Trial and Error at a Helical Surface: An Antibody Fv against Cmr5

The target was Cmr5, here from Thermotogae, a small helical subunit of the type III-B CRISPR complex, which cuts foreign RNA. The binder was an antibody Fv, a heavy and a light variable domain, altered in its binding loops (CDRs). Each mutant was compared with the incumbent, the best design so far. Structures and binding effects alike were computed with a model that judged the interface; nothing was measured.

Target sequence: MERENKTKLIAKQLIVEKTSRNDLELKSYKSLIKGLGAMIIQNGLYGTLVFLKAKGENKTSKKHYHYVFEDIKHFLNEKGLFSNNDILEYLERTENLSEIQERVLELVNWYRRYVEIFISDED

Starting design, heavy then light chain: VH: EVQLQESGPGLAKPSQTLSLTCSVTGSLVTASNWNWIRKFPGNKLEYMGYISFSGNTYYNPSLKSQISITRDTSKNHYYLQLNSVTTEDTATYYCARFNIDQLGLDVWGTGTTVTVSS VL: DIVLTQSPASLPVSLGQRATISCRASKSLKQSKHIILHWYQQKPGQPPKPLIYLGSNLQSGVPARFSGSGSGTDFTLNIHPVEEEDAATYYCQHSLVMPSTFGGGTKLEIK

Predicted starting complex, target first:
């Protein structure tokens, strides 16, 4: 209950901050968010983050991958589940990957709801 | 109750760097997006930029090469730095909180006036 | 950048009358079902005070004689009846996309 409320607030903060940025194509961001949960379930959190990082390193119009990668990193830091600069190296060695992935899937559930509220397909 | 208070030098000379502090009480600087706004002598308001709850920044393109916004989470402060000021930077500077439910600026500091003159 | 044009720049009004302040945006401020426009009151020597958020919602503690309306690009702040403490400068602001911008202000004066 209180864990879900904090995750809900973090999700709202992340989505609202992104809607005001002029360097982000919001439809691509929304599309990525809507598929993120399935991607994590199918490929695992680690594999998903590797994909996001690799895609986000392309300097042409790929900012949505970068922002989703950084959003997950920030969320884990806020939850006290990660506190260093290299999340991929941390996840390679952690014994808590299953718990961390469940926490990220909770975030993604709220992400999916908030992108529908704040990001229009027409605008 | 969230309160914001600006502090600054009052007077600066052209070409200097202006440094302002916003002291935040009643909330954590990591809990919201925090903004800088200034009001010119002609009563026009200009949005300068923000530092987000996650530490990301945005700067108005009109100020991009001059402005830096940072924070100190241990002191619960955030800062404005404006490089190479001119007399056109004479203004009252405000810090303000972005309210995520209202999508607007719901808490403002009292303001600090900075005069840039020779 | 989205330009907000306020009119009039100066508005003399008698106590008890209606004051109507206009804000026009160069681009629609609608995002999904939200209207991302806000109104502030500023008296001399004070910071801006929030009045109305998201087009028409009264900020806590703001009297019901203030109201906001409009859609798309045209917005109105109404004050009825005008009271002596309403003498101030009023600003509209959008936060739809960065940079956020403010209207040029409307100075309400009591005759």
């Amino acid at each position: 209950m209180e864990r879900e409320n904090k995750t809900k607030l973090i999700a709202k903060q992340l989505i609202v901050e992104k809607t005001s940025r002029n360097d982000l194509e919001l439809k691509s961001y929304k599309s990525l968010i809507k598929g993120l949960g399935a991607m994590i379930i199918q490929n695992g959190l680690y594999g998903t983050l590797v994909f996001l990082k690799a895609k986000g390193e392309n300097k042409t119009s790929k900012k949505h991958y970068h922002y989703v990668f950084e959003d997950i990193k920030h969320f884990l830091n806020e939850k006290g589940l990660f506190s260093n600069n290299d999340i991929l190296e941390y996840l390679e060695r952690t014994e808590n990957l299953s718990e961390i992935q469940e926490r990220v899937l909770e975030l993604v559930n709220w992400y999916r709801r908030y992108v529908e509220i704040f990001i229009s397909d027409e605008d | 109750e969230v309160q914001l208070q600006e502090s600054g030098p009052g007077l600066a000379k052209p070409s200097q760097t202006l440094s302002l502090t916003c002291s935040v009480t009643g909330s954590l600087v990591t809990a919201s997006n925090w903004n800088w706004i200034r009001k010119f002598p002609g009563n026009k308001l200009e949005y300068m930029g923000y530092i987000s709850f996650s530490g990301n920044t945005y700067y108005n393109p009109s100020l991009k090469s001059q402005i830096s916004i940072t924070r100190d989470t241990s002191k619960n402060h955030y800062y404005l730095q404006l490089n190479s000021v001119t007399t056109e930077d004479t203004a009252t500077y405000y810090c303000a909180r972005f309210n995520i439910d209202q999508l607007g600026l719901d808490v403002w500091g009292t303001g600090t006036t900075v005069t840039v003159s020779s | 950048d989205i330009v907000l044009t306020q009119s009039p720049a100066s508005l003399p009004v008698s106590l008890g009358q209606r004051a109507t302040i206009s804000c026009r945006a160069s681009k629609s401020l609608k995002q999904s079902k939200h209207i991302i426009l806000h109104w502030y009151q500023q008296k001399p020597g004070q910071p801006p005070k929030p009045l109305i958020y998201l087009g028409s919602n009264l900020q806590s503690g703001v009297p019901a004689r203030f109201s906001g309306s409009g859609s798309g690009t045209d917005f109105t702040l109404n004050i009825h009846p005008v009271e002596e403490e309403d003498a101030a400068t009023y600003y509209c602001q959008h936060s739809l996309v960065m940079p956020s911008t403010f209207g040029g202000g409307t100075k309400l004066e009591i005759k």

Residues are numbered sequentially along each chain, not by an antibody scheme. The site centred on a target helix running through Lys12, Gln13, Val16, Glu17 and Ser20, and on into a loop with Arg21 and Asn22. Beside it lay a second helix, with Tyr67, Glu70, Asp71 and His74, and a stretch from Ile117 to Ser120. The surface thus mixed greasy patches with charges of both signs.

In the starting model, the heavy chain covered most of the first helix. Phe53 lay against target Gln13, Leu14 and His74, while Phe98, Ile100 and Leu103 surrounded Val16. Heavy Asp101 formed a salt bridge with Lys12, and heavy Tyr50 hydrogen-bonded to Glu17 and Arg21. In the light chain, Ser32 hydrogen-bonded to the backbone of Ile117, His34 met Phe118, Val97 met Asn22, and Met98 paired backbone to backbone with Ser20.

The first mutant carried heavy N56Q, in CDR-H2. Its predicted binding was essentially unchanged, and the incumbent stayed. Asn56 had made no steady contact with the target; Gln56 reached His74, with a hydrogen bond and some packing. One plausible reading is that swapping one neutral amide for another added too little to matter.

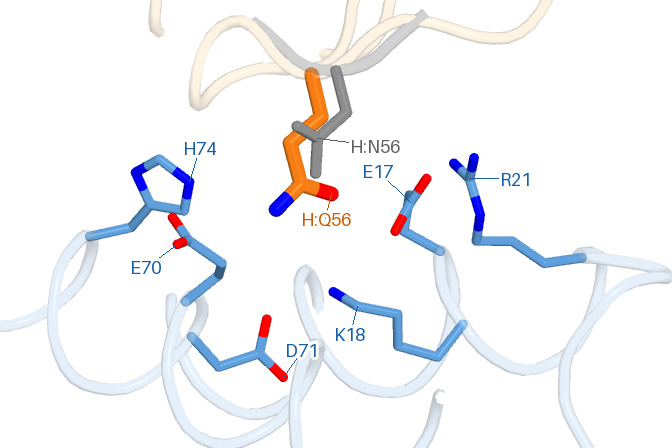
Heavy N56Q, with the old side chain in gray, the new one in orange and target residues Glu17, Lys18, Arg21, Glu70, Asp71 and His74 in blue. Throughout, dashed lines are the polar contacts of just the one model drawn; the text follows the consensus of the predictions, so the two can differ.

Next came heavy T57S/I100M, pairing an edit in CDR-H2 with one in CDR-H3. This mutant scored far below the incumbent and was dropped. Thr57 had only grazed target Arg21, whereas Ile100 had packed against Lys12, Gln13 and Val16. The model gave no trustworthy placement for the mutant, so its new contacts cannot be read. Longer, more flexible Met may have suited the Val16 patch poorly, but the two edits were not separated.

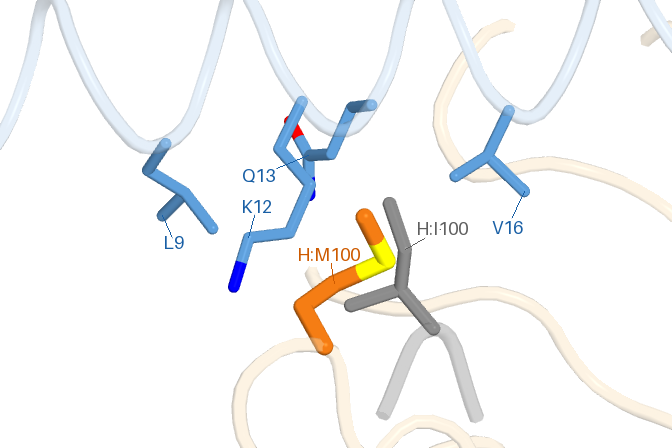
Heavy I100M beside target residues Leu9, Lys12, Gln13 and Val16.

The third mutant was heavy F53G/I100V, again spanning CDR-H2 and CDR-H3. It came out far behind in the prediction, and the incumbent stood. Phe53 had covered Gln13, Leu14 and His74 on the target, and glycine has no side chain with which to do so. That is a likely reason for the loss, though the pose was again too uncertain to confirm it, and I100V was changed at the same time.

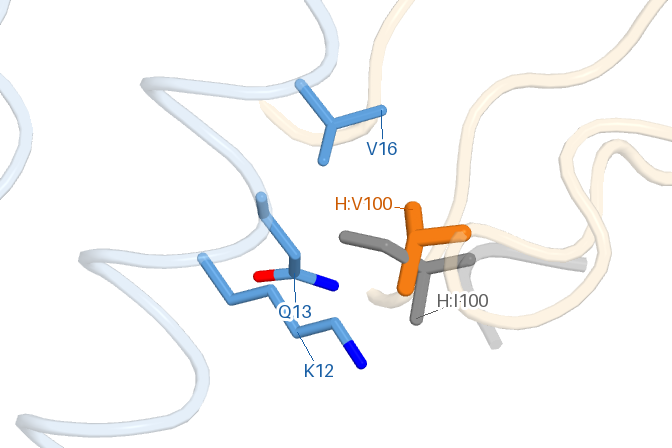
Heavy I100V, laid onto the earlier design's pose, with target residues Lys12, Gln13 and Val16.

Heavy S32A altered a CDR-H1 residue at the edge of the interface. Predicted affinity decreased, and the edit was not kept. Ser32 had made only slight contact with target Gln13, and the mutant's binding pose was not confidently predicted. The contacts therefore do not explain the loss.

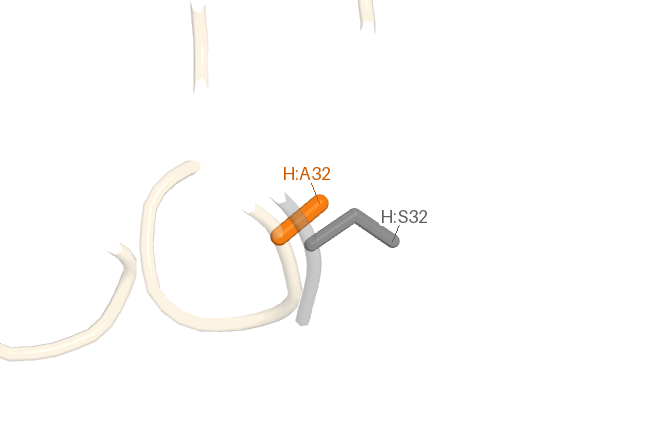
Heavy S32A, with no target residue close enough to be drawn.

Heavy N56R/I100V then put a long, positively charged side chain in CDR-H2 and trimmed a CDR-H3 side chain slightly. The pair was predicted to boost binding, and the mutant became the new incumbent. Arg56 formed salt bridges with target Glu17 and Asp71 and packed on Arg21 and Tyr67, although it also sat near the like charges of Lys18 and Arg21. Val100 kept the contacts Ile100 had made, and both heavy Leu103 and light Ser32 now touched Phe118. The new salt bridges probably helped, but this comparison cannot divide the credit between the two edits.

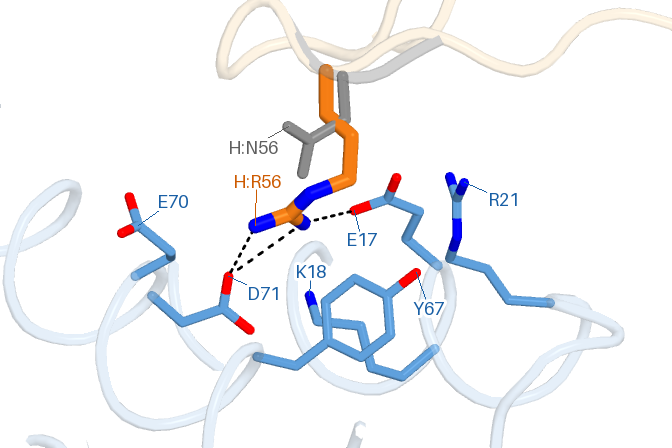
Heavy N56R, with target residues Glu17, Lys18, Arg21, Tyr67, Glu70 and Asp71.

Heavy R56E reversed the charge at that same position. It scored below the incumbent, which was retained. Glu56 did find partners, a salt bridge with target Arg21 and a hydrogen bond to His74, but it lay close to Glu17 and Glu70. Hydrogen bonds to Arg21 from heavy Tyr50 and from the backbone of heavy Thr57 also disappeared. Repulsion between like charges is the simplest inference.

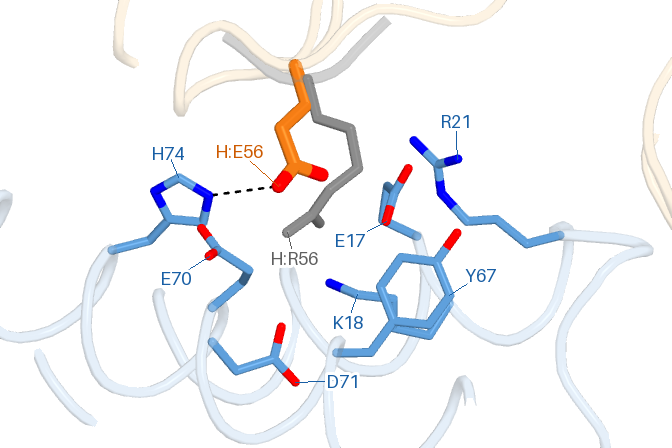
Heavy R56E, with target residues Glu17, Lys18, Arg21, Tyr67, Glu70, Asp71 and His74.

Light V97I enlarged an aliphatic side chain in CDR-L3. Predicted binding was improved, and the edit was carried forward. Both Val97 and Ile97 packed on target Asn22, so the list of contacts hardly explains the gain. Ile's slightly greater bulk may have filled the same place better.

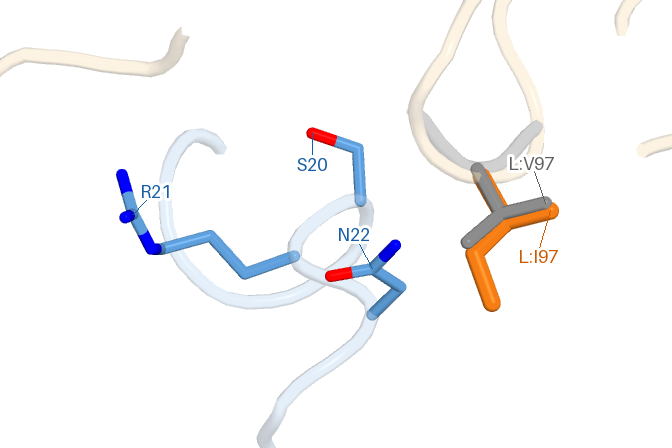
Light V97I, with target residues Ser20, Arg21 and Asn22.

Heavy F53V/V100E replaced an aromatic residue in CDR-H2 and placed an acid in CDR-H3. The mutant fell far behind in the prediction, leaving the incumbent in place. Phe53 had covered Gln13, Leu14 and His74, while Val100 had packed on Lys12 and Val16. No reliable pose was obtained for the replacements. Both edits would be expected to reduce greasy packing, but this pair could not show which mattered more.

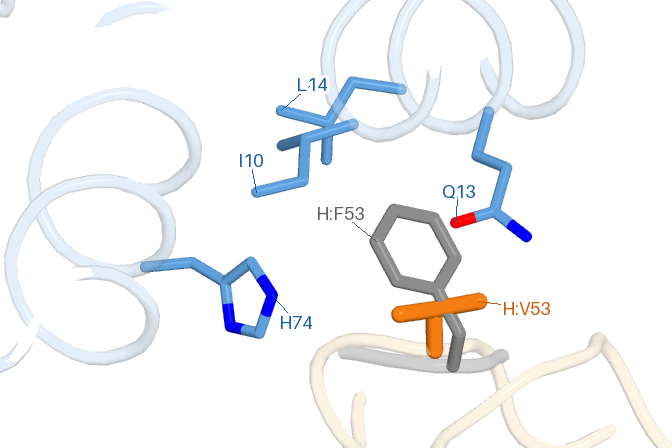
Heavy F53V, laid onto the earlier design's pose, with target residues Ile10, Gln13, Leu14 and His74.

Heavy R56E/light I97L combined the charge reversal with a change of side-chain shape in CDR-L3. Predicted affinity decreased sharply, and neither edit was kept. Arg56 stood to lose its salt bridges with target Glu17 and Asp71, a likely part of the cost. R56E alone had done less harm, though in a light chain that still had Val97. Leu97 may therefore have contributed, but without a dependable pose that remains a suspicion.

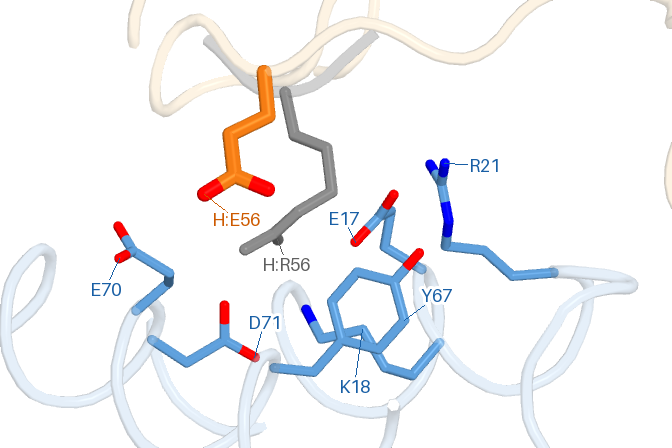
Heavy R56E, laid onto the earlier design's pose, with target residues Glu17, Lys18, Arg21, Tyr67, Glu70 and Asp71.

Heavy F53V was then modelled alone. It scored far below the incumbent, which stayed. Here the large loss belonged to a single edit. Phe53 had lain across Gln13, Leu14 and His74; Val is smaller and not aromatic, so it probably could not cover the same surface. The mutant's own contacts could not be read with confidence.

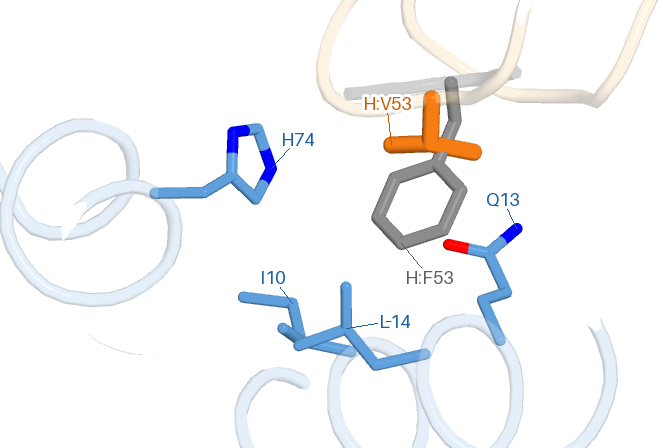
Heavy F53V as a single edit, laid onto the earlier design's pose, with target residues Ile10, Gln13, Leu14 and His74.

Light S32A/G55A made one change in CDR-L1 and another in CDR-L2. This mutant came out ahead in the prediction and became the incumbent. Ser32 had hydrogen-bonded to the backbone of target Ile117 and packed on Phe118. Ala32 gave up that bond but packed on Phe118 and Ser120, while the side chain of light Gln31 gained a hydrogen bond to the backbone of Ser120. Residue 55 had no steady target contact before or after. A less polar side chain may suit Phe118 better, but the edits were not tested apart.

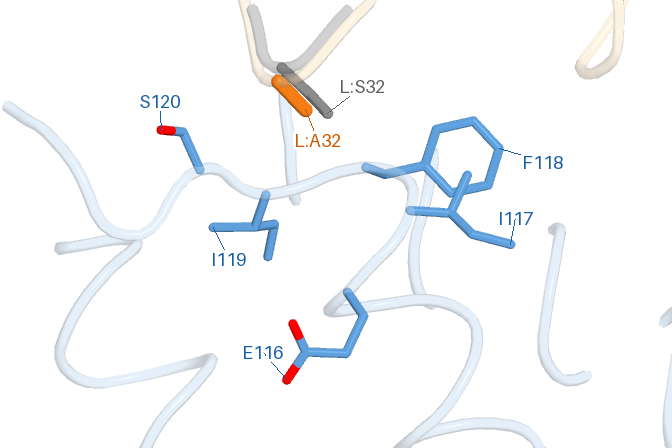
Light S32A, with target residues Glu116, Ile117, Phe118, Ile119 and Ser120.

Heavy S32D/light L96K introduced two charges of opposite sign, in CDR-H1 and CDR-L3. Predicted binding was about level, and the incumbent was unchanged. Asp32 grazed target Gln13 just as Ser32 had, and Lys96, like Leu96, only brushed Thr19 and Ser20. Charges with so little contact probably had little to act on.

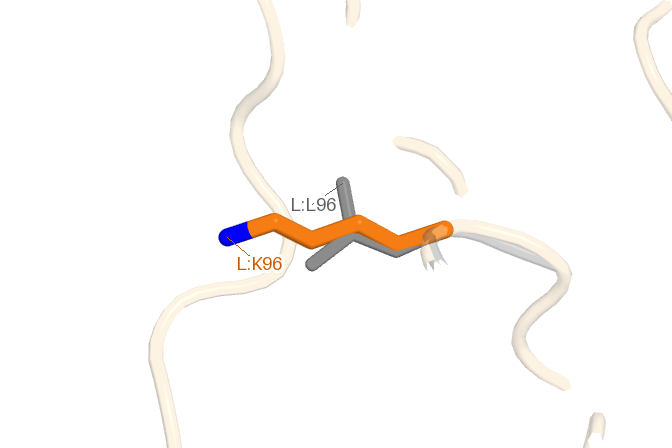
Light L96K, with no target residue close enough to be drawn.

Heavy R56Y/light I97K exchanged a charged residue for an aromatic one in CDR-H2 and did roughly the reverse in CDR-L3. The pair was predicted to diminish binding and was set aside. Tyr56 only skimmed target Glu17 and Arg21, and being uncharged it could not replace Arg56's salt bridges. Lys97 hydrogen-bonded to the backbone of Thr19 and packed on Ser20, but contact with Asn22 was lost. So were light Gln31's hydrogen bond to Ser120 and light Met98's packing on Ser20. The share of each edit is unknown.

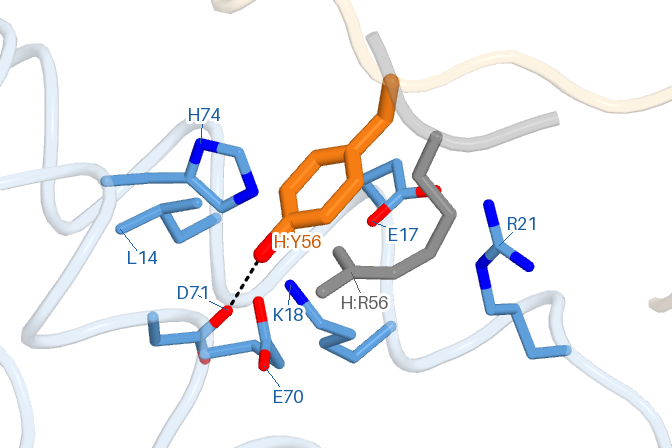
Heavy R56Y, with target residues Leu14, Glu17, Lys18, Arg21, Glu70, Asp71 and His74.

Light L96K was also modelled alone. It scored about the same as the incumbent, which was kept. Lys96 still had only marginal contact with target Thr19 and Ser20. Light Gln31's hydrogen bond to the backbone of Ser120 was missing from this model, yet the prediction barely moved, so that bond may count for little.

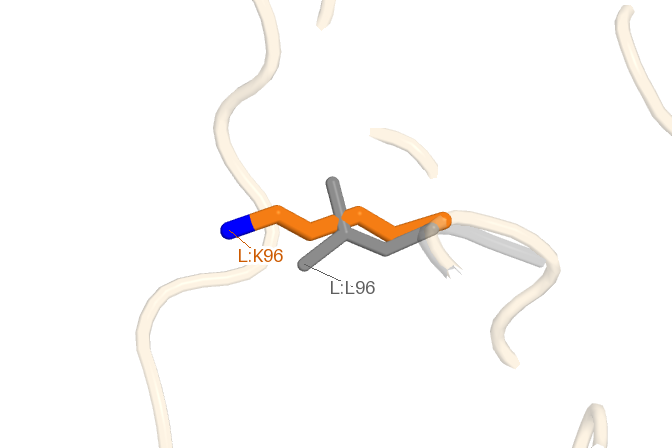
Light L96K as a single edit, with no target residue close enough to be drawn.

Light I35L rearranged an aliphatic side chain in CDR-L1. Predicted binding was unchanged, and the edit was not adopted. Neither Ile35 nor Leu35 had a steady target contact. Light Gln31 gained a further hydrogen bond to Ser120, again without visible benefit. A swap between similar greasy residues away from the target would be expected to have little effect.

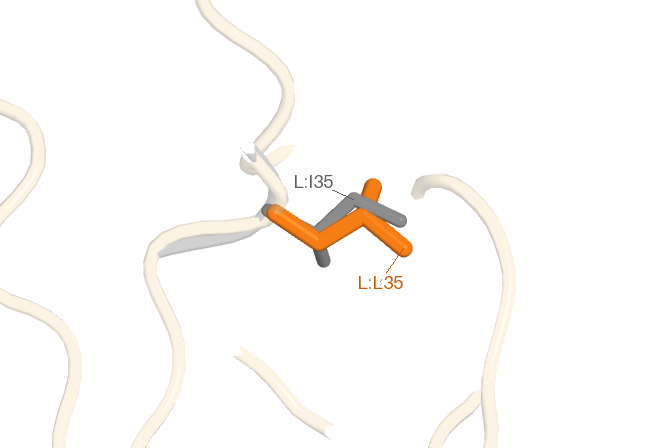
Light I35L, with no target residue close enough to be drawn.

The best design overall was therefore the mutant that brought in light S32A/G55A, which also carried heavy N56R/I100V and light V97I. It was predicted to bind far better than the starting design.

Final design, heavy then light chain: VH: EVQLQESGPGLAKPSQTLSLTCSVTGSLVTASNWNWIRKFPGNKLEYMGYISFSGRTYYNPSLKSQISITRDTSKNHYYLQLNSVTTEDTATYYCARFNVDQLGLDVWGTGTTVTVSS VL: DIVLTQSPASLPVSLGQRATISCRASKSLKQAKHIILHWYQQKPGQPPKPLIYLASNLQSGVPARFSGSGSGTDFTLNIHPVEEEDAATYYCQHSLIMPSTFGGGTKLEIK

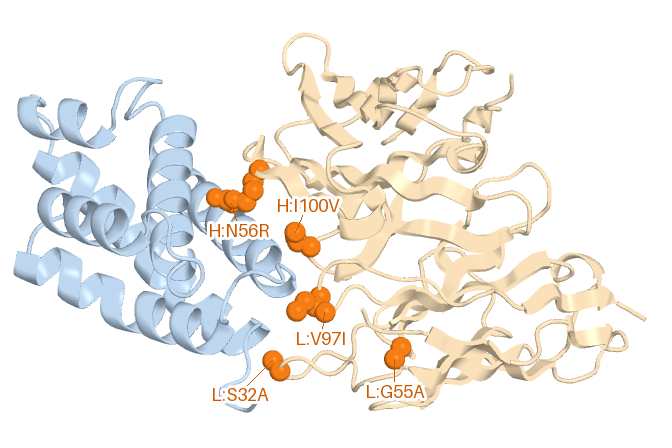
The whole final complex, with the target in pale blue, the binder in pale orange and the side chains that differ from the start as orange spheres.

What, then, did the predictions favor against this target? Heavy position 53 called for a large aromatic side chain over Gln13 and Leu14: Val alone cost a great deal, and Gly failed in a pair. Heavy 56 favored Arg, between Glu17 and Asp71. Glu there was worse on its own, and Tyr lost in company with another edit, though Arg's gain over Asn arrived together with I100V. Heavy 100 suited a compact aliphatic residue near Val16; Met and Glu appeared only in losing pairs. Heavy Asp101, opposite Lys12, was never varied, but its salt bridge persisted and is a sensible one to keep.

In the light chain, position 97 favored Ile over Val beside Asn22, while Leu and Lys fared worse only in combinations. Ala at light 32, near Phe118, looked favorable, with credit shared with G55A. Light 96 tolerated Lys without reward. Heavy 32 deserved caution, since Ala lost there for no visible reason. Above all, the predictions advise against shrinking the aromatic at heavy 53 or placing an acid at heavy 56, beside the target's own Glu17 and Glu70.